# Side-chain replacements in an antibody Fv against a Streptomyces tail assembly chaperone

The target was a tail assembly chaperone from Streptomyces: MAILDFKALLAEAEKAPALELKGLKGETIKLRRFENLPGADFKSVLKYIDIIQSEKVSEEGKIDAMDKCLVAAADKKDGLRDALDKLPMSARNQVFTAWMEEGEAGNS

The starting Fv, with heavy (HC) and light (LC) chains each numbered sequentially: VH: EVQLVQSGAEVKKPGSSVKVSCKASGYLSRLSLIHWVRQAPGQGLEWIGEIFPLLGKKNYNQKFKDRATLTVDKSTSTAYMELSSLRSEDTAVYYCARSRGLVFPNLDDIIWGQGTLVTVSS VL: DIQMTQSPSSVSASVGDRVTITCKASQGISNKLAWYQQKPGKSPKLLIYAVNNLQSGVPSRFSDSGSGTDFTLTISSLQPEDFATYFCQQFYSSPWTFGGGTKVEIK

This is the structural model for those sequences.
């Protein structure tokens, strides 16, 4: 028989982020794996991916939605938002690609 | 490297449905989209739709919206395209293709399946 | 939907000839255009995407140009292995749309 403890499940989810970022002030920002997103953050990601896939949304609107996906995945949302505001689009896309791929080598 | 292997040829009667499979070997990318494209004999290519396998989000060509159903089985890394109410005009080779890039569409690493001939005849 | 008008529908040429294939989009697609080669019984093979981005292994005799609505594929010196059908494709917006194809036949 298995007993599932929500506190233990949350703690375990925090141990294996998809990506760790060094913020502009030297802080560590963790981007959670898709399967480890809190339910509200997962719902946000679904919403923003729908925006990204819409042919009626401008390129700028899609880039904004990309940034919001990253913030939804982050443990330090304000810190990441501030960093993304200062990064060029190419760097922000690189972070999004790395997060979605969870590191090119996958999980060990 | 990723390869897309499709199910075998099918012969169908008008009014029936067909479900073509597309299995990815080594399919690990979360940025992947699976597209379905068909080619009638002697004709050009026609895009049916796409699916984002990670989340199951679909986008259909309006022409096929009422008859096409795109699905994915993440446990087997297999995408499916089902086309209903078949007509002789649906006779074609059906391809799956994998692209990467959600925000910035990118074809530089596109991979095509080998194609599945679907013949619709009485 | 963005309509892609490709011409000619076929061309018969000799080895060594210069072959030019054109594709016109019904609206501006920036540089979001791809060219494919397809041989009988085979899947499409990407040659060039987003203008001037030749795929690895594609011979340098293949080149393209254009932006906006008017695009060309050029084979500078036709070789026997270039017998195939060629398609353009826009990937600017959904749905993806393709040119009608150009069958290149070697005399």
């Amino acid at each position: 028989m298995a007993i599932l403890d929500f506190k233990a499940l949350l703690a375990e989810a925090e141990k294996a982020p998809a990506l760790e970022l060094k913020g502009l002030k030297g802080e560590t920002i963790k981007l959670r794996r898709f399967e480890n997103l809190p339910g509200a953050d997962f719902k946000s990601v679904l919403k923003y991916i729908d925006i990204i896939q819409s042919e009626k949304v401008s390129e700028e609107g899609k880039i904004d939605a990309m940034d919001k996906c990253l913030v939804a995945a982050a443990d330090k949302k304000d810190g990441l938002r501030d960093a993304l505001d200062k990064l060029p689009m190419s760097a922000r896309n690189q972070v999004f690609t790395a997060w979605m791929e969870e590191g090119e080598a996958g999980n060990s | 490297e990723v390869q897309l292997v499709q199910s075998g040829a099918e012969v169908k009667k008008p009014g029936s449905s067909v479900k073509v499979s597309c299995k990815a070997s080594g399919y690990l990318s979360r940025l992947s989209l699976i597209h379905w494209v068909r080619q009638a004999p002697g004709q050009g290519l026609e895009w049916i739709g796409e699916i984002f396998p990670l989340l199951g989000k679909k986008n259909y060509n309006q022409k096929f919206k009422d008859r096409a159903t795109l699905t994915v089985d993440k446990s087997t890394s297999t995408a499916y395209m089902e086309l209903s109410s078949l007509r002789s005009e649906d006779t074609a080779v059906y391809y799956c293709a994998r692209s990467r890039g959600l925000v910035f569409p990118n074809l530089d690493d596109i991979i095509w399946g080998q194609g599945t001939l679907v013949t619709v005849s009485s | 939907d963005i309509q892609m008008t490709q011409s000619p529908s076929s061309v018969s040429a000799s080895v060594g000839d210069r072959v030019t294939i054109t594709c016109k989009a019904s609206q501006g697609i920036s540089n979001k255009l791809a060219w494919y080669q397809q041989k009988p019984g085979k899947s499409p093979k990407l040659l060039i995407y987003a203008v001037n981005n030749l795929q690895s292994g594609v011979p340098s005799r293949f080149s393209d140009s254009g932006s906006g609505t008017d695009f060309t594929l050029t084979i500078s010196s036709l070789q026997p292995e270039d017998f195939a059908t060629y398609f353009c494709q826009q990937f600017y917006s959904s749905p993806w749309t393709f040119g009608g194809g150009t069958k290149v036949e070697i005399k």

All structures and binding outcomes here were computed rather than measured.

## Trial 1: HC Ser29Gly

The variant with glycine in place of HC Ser29 was predicted to bind more strongly than the starting Fv and became the parent sequence. This CDR-H1 position gave up a hydrogen bond to target Glu101, but neighbouring HC Arg30 gained contact with target Phe34 and the Met100 backbone. Glycine's flexibility may have let the loop settle better.

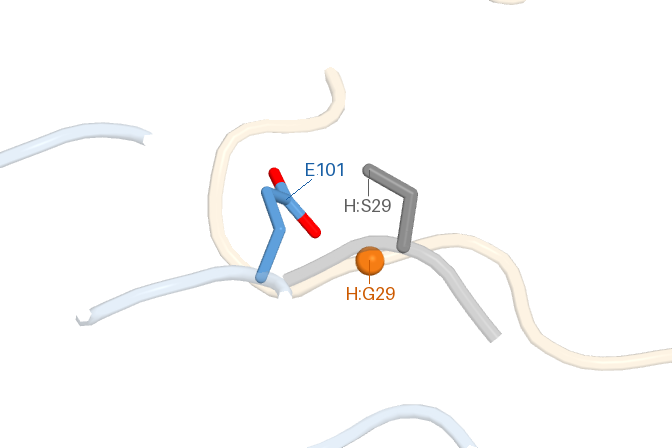
Glycine (orange) in place of HC Ser29 (gray), with target Glu101 (blue). The close-ups each come from a single predicted structure, whose polar contacts are dashed; only those that persist from model to model count as bonds in the text.

## Trial 2: HC Gly29Ser, Pro53Val and Arg100Leu

With serine in place of HC Gly29, valine in place of HC Pro53 and leucine in place of HC Arg100, the Fv was a weaker predicted binder than the parent sequence. Serine recovered its hydrogen bond to target Glu101, but the salt bridge from HC Arg100 to that glutamate disappeared, plausibly a poor exchange. HC position 53 made no persistent contact either way.

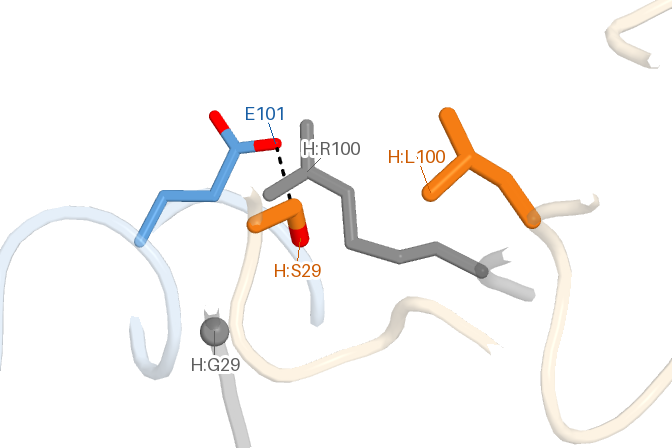
Serine and leucine in place of HC Gly29 and Arg100, with target Glu101.

## Trial 3: HC Leu31Val

Once valine stood in place of HC Leu31, the Fv was predicted to bind far more loosely. The CDR-H1 leucine had rested against target Phe96, Thr97, Met100 and Glu101, and the variant could not be placed reliably. A shorter, beta-branched side chain probably could not fill this largely hydrophobic patch.

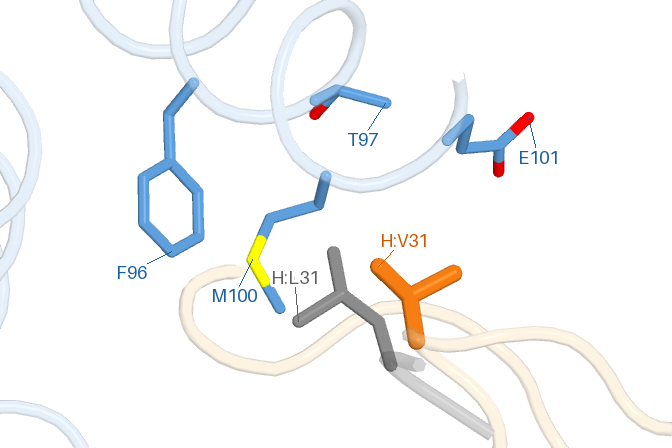
Valine in place of HC Leu31, with target Phe96, Thr97, Met100 and Glu101.

## Trial 4: HC Gly101Leu and Phe104Gly, LC Ser94Thr

Leucine in place of HC Gly101, glycine in place of HC Phe104 and threonine in place of LC Ser94 together favored predicted binding and were carried forward. In CDR-H3, leucine reached target Ile52 and Gln53, while glycine traded the ring's packing on target Glu59, Ile63, Met89 and Asn93 for a backbone hydrogen bond to Glu59. Threonine kept serine's hydrogen bonding to target Glu55 and added packing there. The new contacts may collectively have outweighed the lost ring.

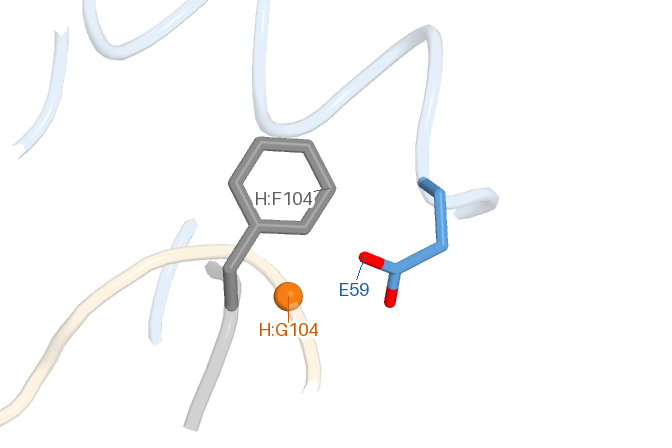
Glycine in place of HC Phe104 near target Glu59, with the old binder overlaid on the new pose.

## Trial 5: HC Leu31Val and Val103His, LC Thr94Val

With valine in place of HC Leu31, histidine in place of HC Val103 and valine in place of LC Thr94, predicted binding suffered badly. No dependable complex emerged. HC Val103 had nestled among target Ile52, Lys62, Met66 and Met89, an unlikely home for polar histidine, and the LC replacement removed a hydroxyl bonded to target Glu55. Valine at HC position 31 had already been damaging alone, so the other replacements could not be judged.

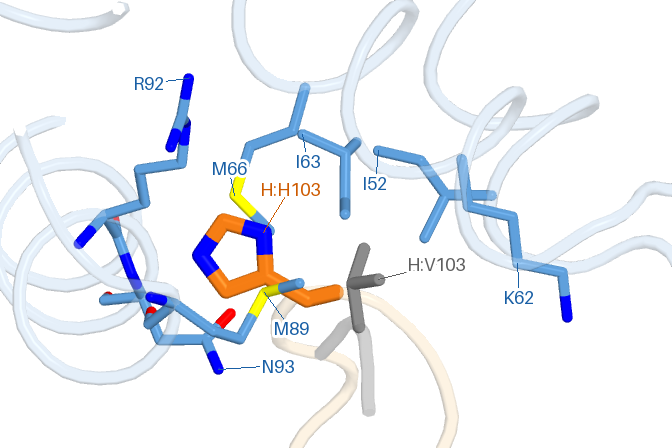
Histidine in place of HC Val103, overlaid on the earlier pose near target Ile52, Lys62, Met66 and Met89.

## Trial 6: HC Leu33Gln, LC Asn31Ser and Lys32Tyr

The variant with glutamine in place of HC Leu33, serine in place of LC Asn31 and tyrosine in place of LC Lys32 was predicted to bind more strongly and became the parent sequence. In CDR-L1, tyrosine offered target Glu59 a hydrogen bond where lysine had formed a salt bridge. HC position 33 still only grazed target Gln53, and LC position 31 remained without lasting contact. These contacts did not readily explain the gain.

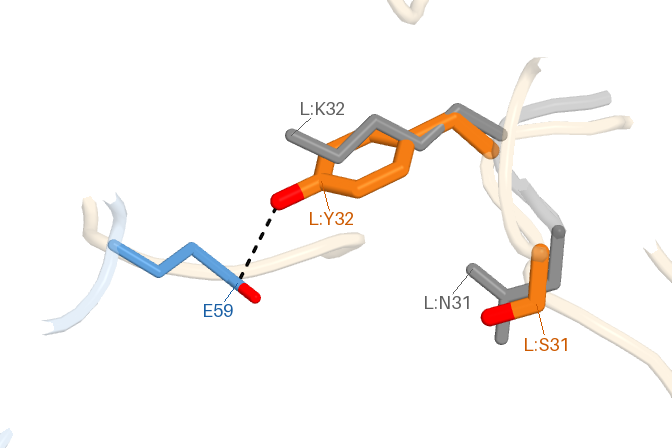
Serine and tyrosine in place of LC Asn31 and Lys32, with target Glu59.

## Trial 7: HC Gly29Arg, Arg30Thr and Leu54Val

Arginine in place of HC Gly29, threonine in place of HC Arg30 and valine in place of HC Leu54 made a much weaker predicted binder. The new arginine paired with target Glu102, but the old one's salt bridges to Glu35 and Glu104 vanished. The shorter CDR-H2 valine kept target Phe34 and lost Ile49. HC Leu31 also lost target Thr97 and its backbone bond to Glu101, suggesting that CDR-H1 had shifted.

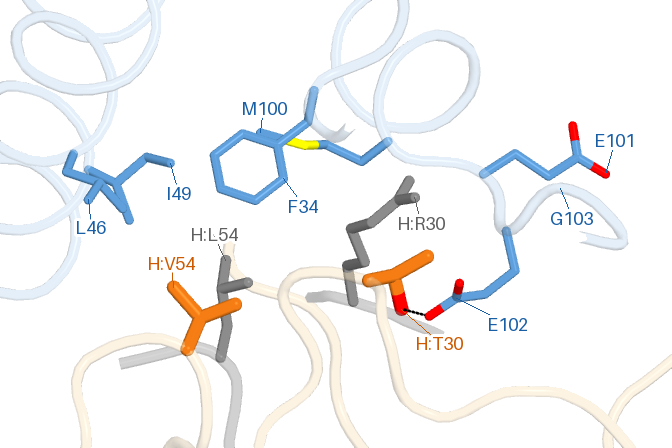
Threonine and valine in place of HC Arg30 and Leu54, near target Phe34, Ile49 and Met100.

## Trial 8: HC Tyr27Asn

Once asparagine stood in place of HC Tyr27, the Fv was predicted to bind about as before, and the parent sequence stayed. Tyrosine had leaned on target Glu104, whereas asparagine merely brushed Glu104 and Ala105. Packing against this target loop apparently contributed little.

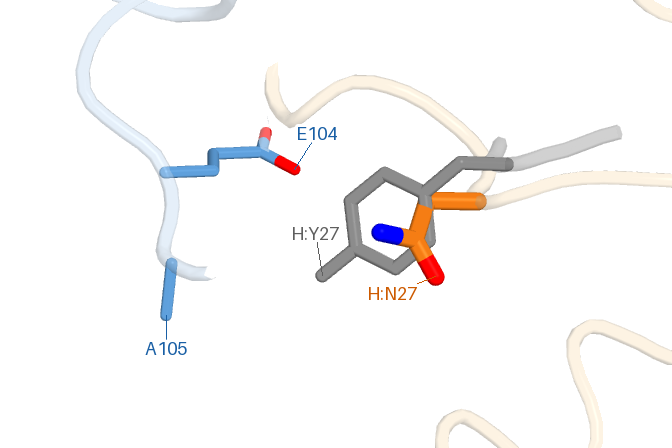
Asparagine in place of HC Tyr27, with target Glu104 and Ala105.

## Trial 9: HC Lys57Pro and Leu101Val, LC Tyr32Ala

Proline in place of HC Lys57, valine in place of HC Leu101 and alanine in place of LC Tyr32 strongly disfavored modelled binding. Each removed something: lysine's salt bridge to target Asp50, leucine's reach to target Ile52 and tyrosine's hydrogen bond to target Glu59. HC Glu50 also came near target Glu55, a potentially repulsive pairing. The costs could not be separated.

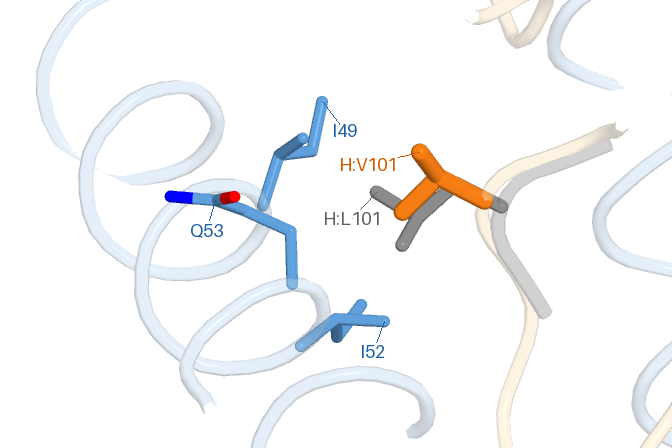
Valine in place of HC Leu101, with target Ile49, Ile52 and Gln53.

## Trial 10: HC Leu28Asn, Leu31Ser and Val103Leu

With asparagine in place of HC Leu28, serine in place of HC Leu31 and leucine in place of HC Val103, predicted binding suffered. Serine retained only target Met100 from the old leucine's patch, a plausible source of the loss. The larger CDR-H3 side chain gained target Ile63 and Arg92 but left Ile52, while HC position 28 stayed peripheral.

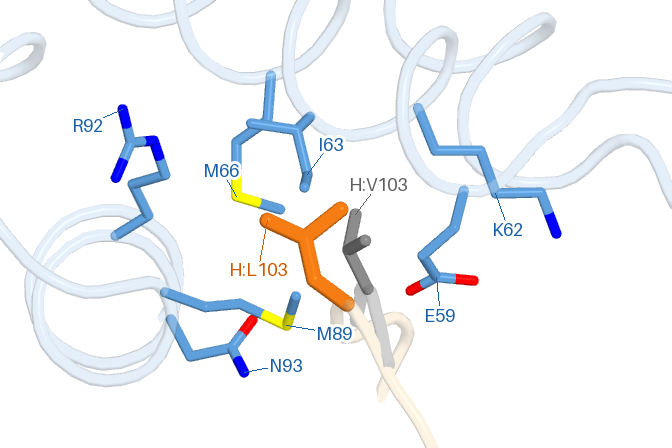
Leucine in place of HC Val103, near target Lys62, Ile63, Met66, Met89 and Arg92.

## Trial 11: HC Leu28Asp, Gly29Glu and Arg30Lys

Aspartate in place of HC Leu28, glutamate in place of HC Gly29 and lysine in place of HC Arg30 reduced predicted affinity. The new carboxylates faced an already acidic stretch, with the glutamate pressed against target Glu101, so repulsion seemed likely. Lysine preserved the salt bridge to target Glu35 but not the one to Glu104.

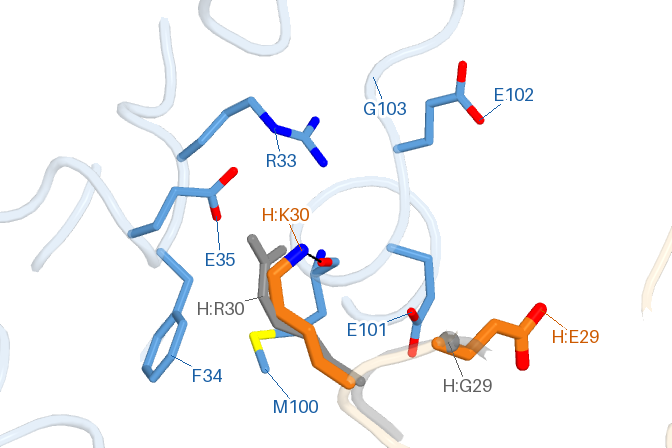
Glutamate and lysine in place of HC Gly29 and Arg30, near target Phe34, Glu35, Met100 and Glu101.

## Trial 12: HC Gln33Leu, Gly104Ser and Asn106Asp

The variant with leucine in place of HC Gln33, serine in place of HC Gly104 and aspartate in place of HC Asn106 was predicted to bind far less strongly than the parent sequence. Leucine skimmed target Gln53 as glutamine had, and serine gained a hydrogen bond to target Glu59. However, target Asn93 lost its glancing contact with HC position 106 and its bond to the HC Val103 backbone. A disturbed CDR-H3 conformation may have been responsible.

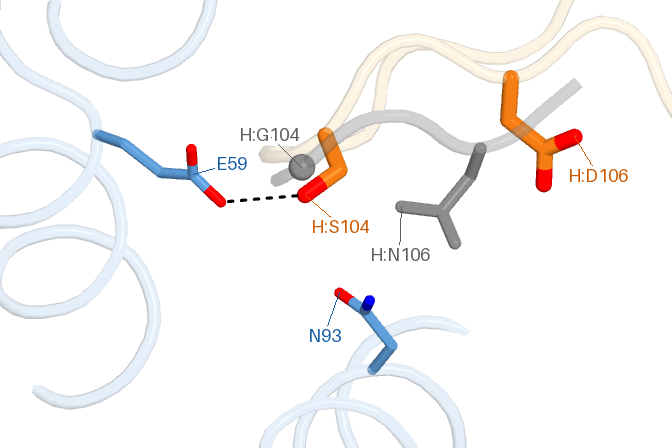
Serine and aspartate in place of HC Gly104 and Asn106, with target Glu59 and Asn93.

## Trial 13: HC Arg30His

With histidine in place of HC Arg30, predicted binding was comparable to that of the parent sequence, which was retained. Histidine kept the packing on target Phe34 and Met100 while losing arginine's hydrogen bonds to the target backbone and its salt bridges to Glu35 and Glu104. Packing thus seemed to matter more here than charge.

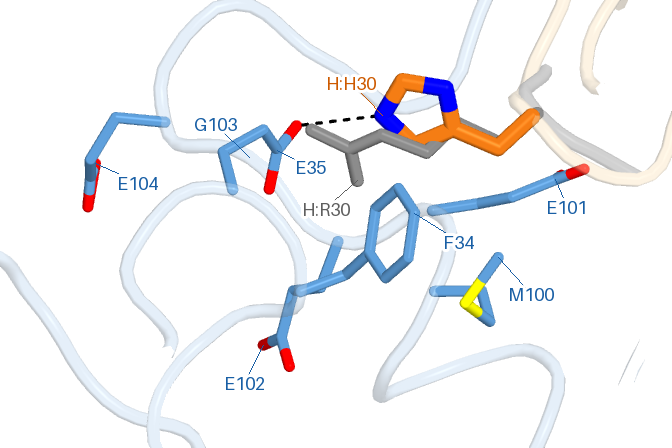
Histidine in place of HC Arg30, near target Phe34, Glu35, Met100 and Glu104.

## Trial 14: HC Gly29Asn, Leu101Phe and Val103Ile

Once it carried asparagine in place of HC Gly29, phenylalanine in place of HC Leu101 and isoleucine in place of HC Val103, the Fv was predicted to bind much more loosely. Asparagine hydrogen-bonded to target Glu101, phenylalanine added target Ile49, and isoleucine exchanged target Ile52 for Glu59 and Ile63. Meanwhile, HC Leu31 lost its backbone bond to target Glu101, and HC Arg100 its packing on target Thr97 and Glu101. The added bulk may have displaced better contacts.

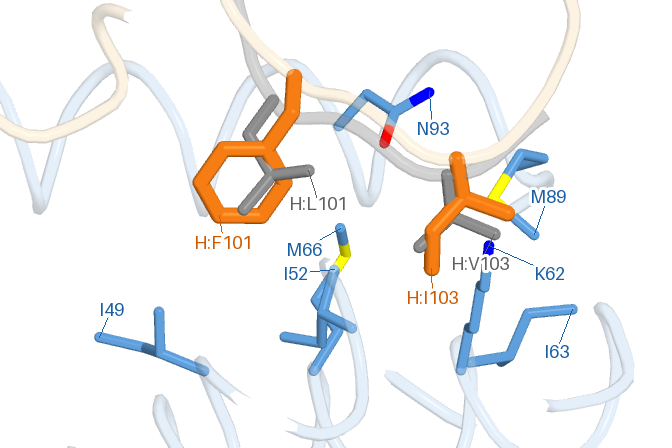
Phenylalanine and isoleucine in place of HC Leu101 and Val103, near target Ile49, Ile52, Ile63 and Met66.

## Trial 15: HC Leu31Lys

Lysine in place of HC Leu31 strongly disfavored predicted binding. As with valine, the variant's position on the target was uncertain. Lysine had the length that valine lacked, but burying a charge beside target Phe96 and Met100 would probably be costly.

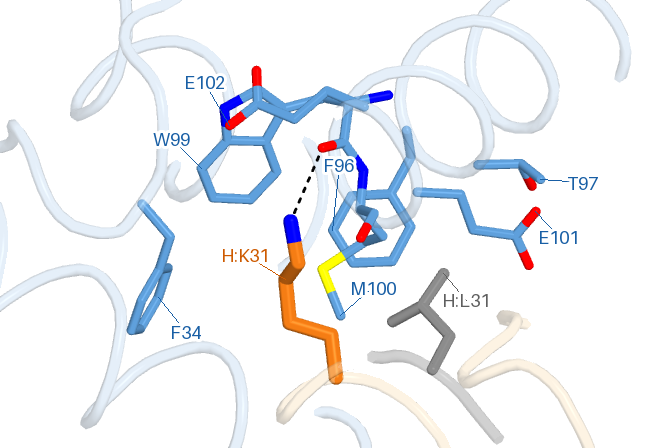
Lysine in place of HC Leu31, near target Phe96, Thr97 and Met100.

## Trial 16: HC Leu28Arg and Arg30Leu, LC Tyr32Asn

With arginine in place of HC Leu28, leucine in place of HC Arg30 and asparagine in place of LC Tyr32, computed binding suffered. The new arginine scarcely reached target Glu101 and Glu104, and leucine kept only the packing on target Phe34 and Met100. Because similar packing had sufficed for histidine, the cost may have lain elsewhere: asparagine missed target Glu59, and HC Leu31 slipped off target Thr97.

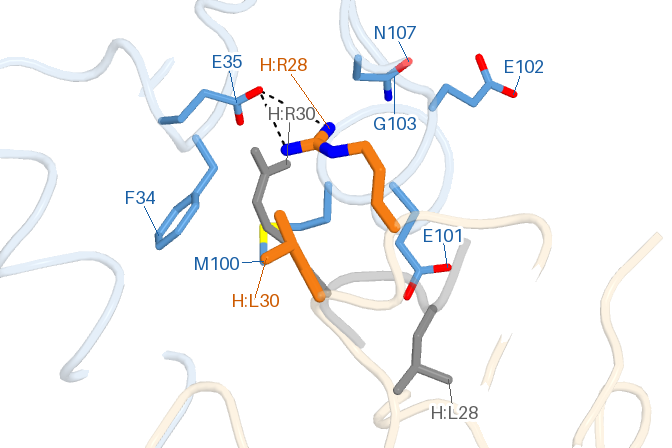
Arginine and leucine in place of HC Leu28 and Arg30, near target Phe34, Met100 and Glu101.

## Trial 17: HC Arg30Trp

Tryptophan in place of HC Arg30 greatly reduced predicted affinity. The indole lay against target Phe34, Trp99 and Met100 without arginine's polar contacts. HC Leu31 lost target Thr97 and its backbone bond to Glu101, and instead touched target Ile49, which HC Leu54 had left. The large ring probably pushed the neighbouring leucine out of position.

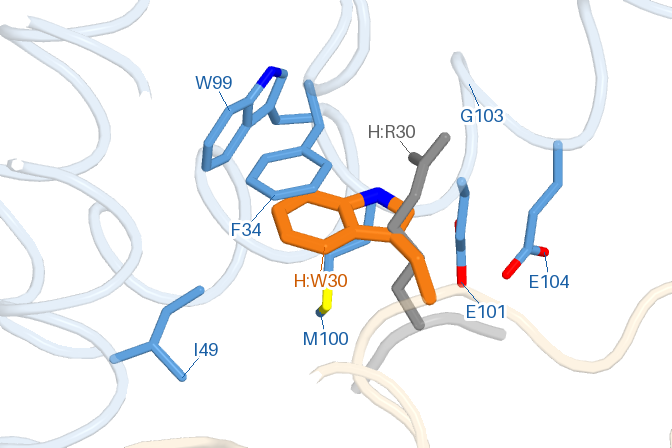
Tryptophan in place of HC Arg30, near target Phe34, Trp99 and Met100.

## The final design and what the predictions favored

The best design came from trial 6 and was predicted to bind far better than the starting Fv. It carried forward HC Gly29, Gln33, Leu101 and Gly104, with LC Ser31, Tyr32 and Thr94.

Final sequence: VH: EVQLVQSGAEVKKPGSSVKVSCKASGYLGRLSQIHWVRQAPGQGLEWIGEIFPLLGKKNYNQKFKDRATLTVDKSTSTAYMELSSLRSEDTAVYYCARSRLLVGPNLDDIIWGQGTLVTVSS VL: DIQMTQSPSSVSASVGDRVTITCKASQGISSYLAWYQQKPGKSPKLLIYAVNNLQSGVPSRFSDSGSGTDFTLTISSLQPEDFATYFCQQFYSTPWTFGGGTKVEIK

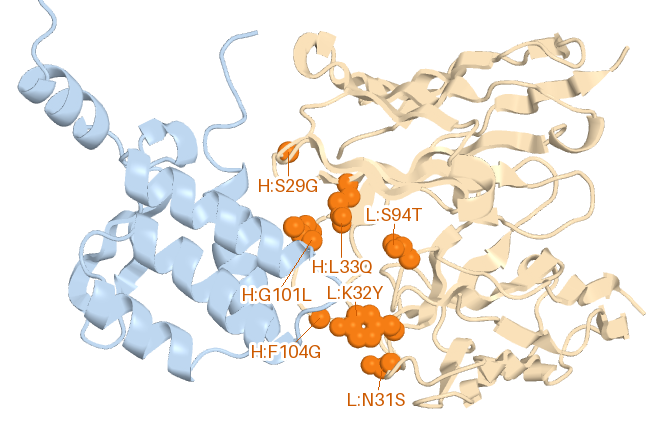
The final complex, with the target pale blue, the binder pale orange and side chains that differ from the start as orange spheres.

The predictions favored closely fitted hydrophobic side chains against the target's helices, most clearly leucine at HC position 31 on target Phe96, Thr97 and Met100. Beside it, glycine suited HC position 29, and either arginine or histidine at HC position 30 covered target Phe34 and Met100. HC Phe52, Leu54 and Leu55 gathered around target Ile49, HC Leu101 met target Ile52 and Gln53, and HC Val103 reached target Met66 and Met89, although none of these was tested alone.

Around that core, the favored design met the target's carboxylates with basic or hydroxyl-bearing side chains: HC Lys57 for Asp50, HC Arg100 for Glu101, LC Tyr32 for Glu59 and LC Thr94 for Glu55. Their individual contributions were not isolated.

The predictions argued most directly against valine or lysine at HC position 31 and tryptophan at HC position 30. Combined replacements also cautioned against acidic residues near target Glu101 and further bulk in CDR-H3. New contacts did not pay off when HC Leu31 lost its hold on target Thr97 or its backbone bond to Glu101.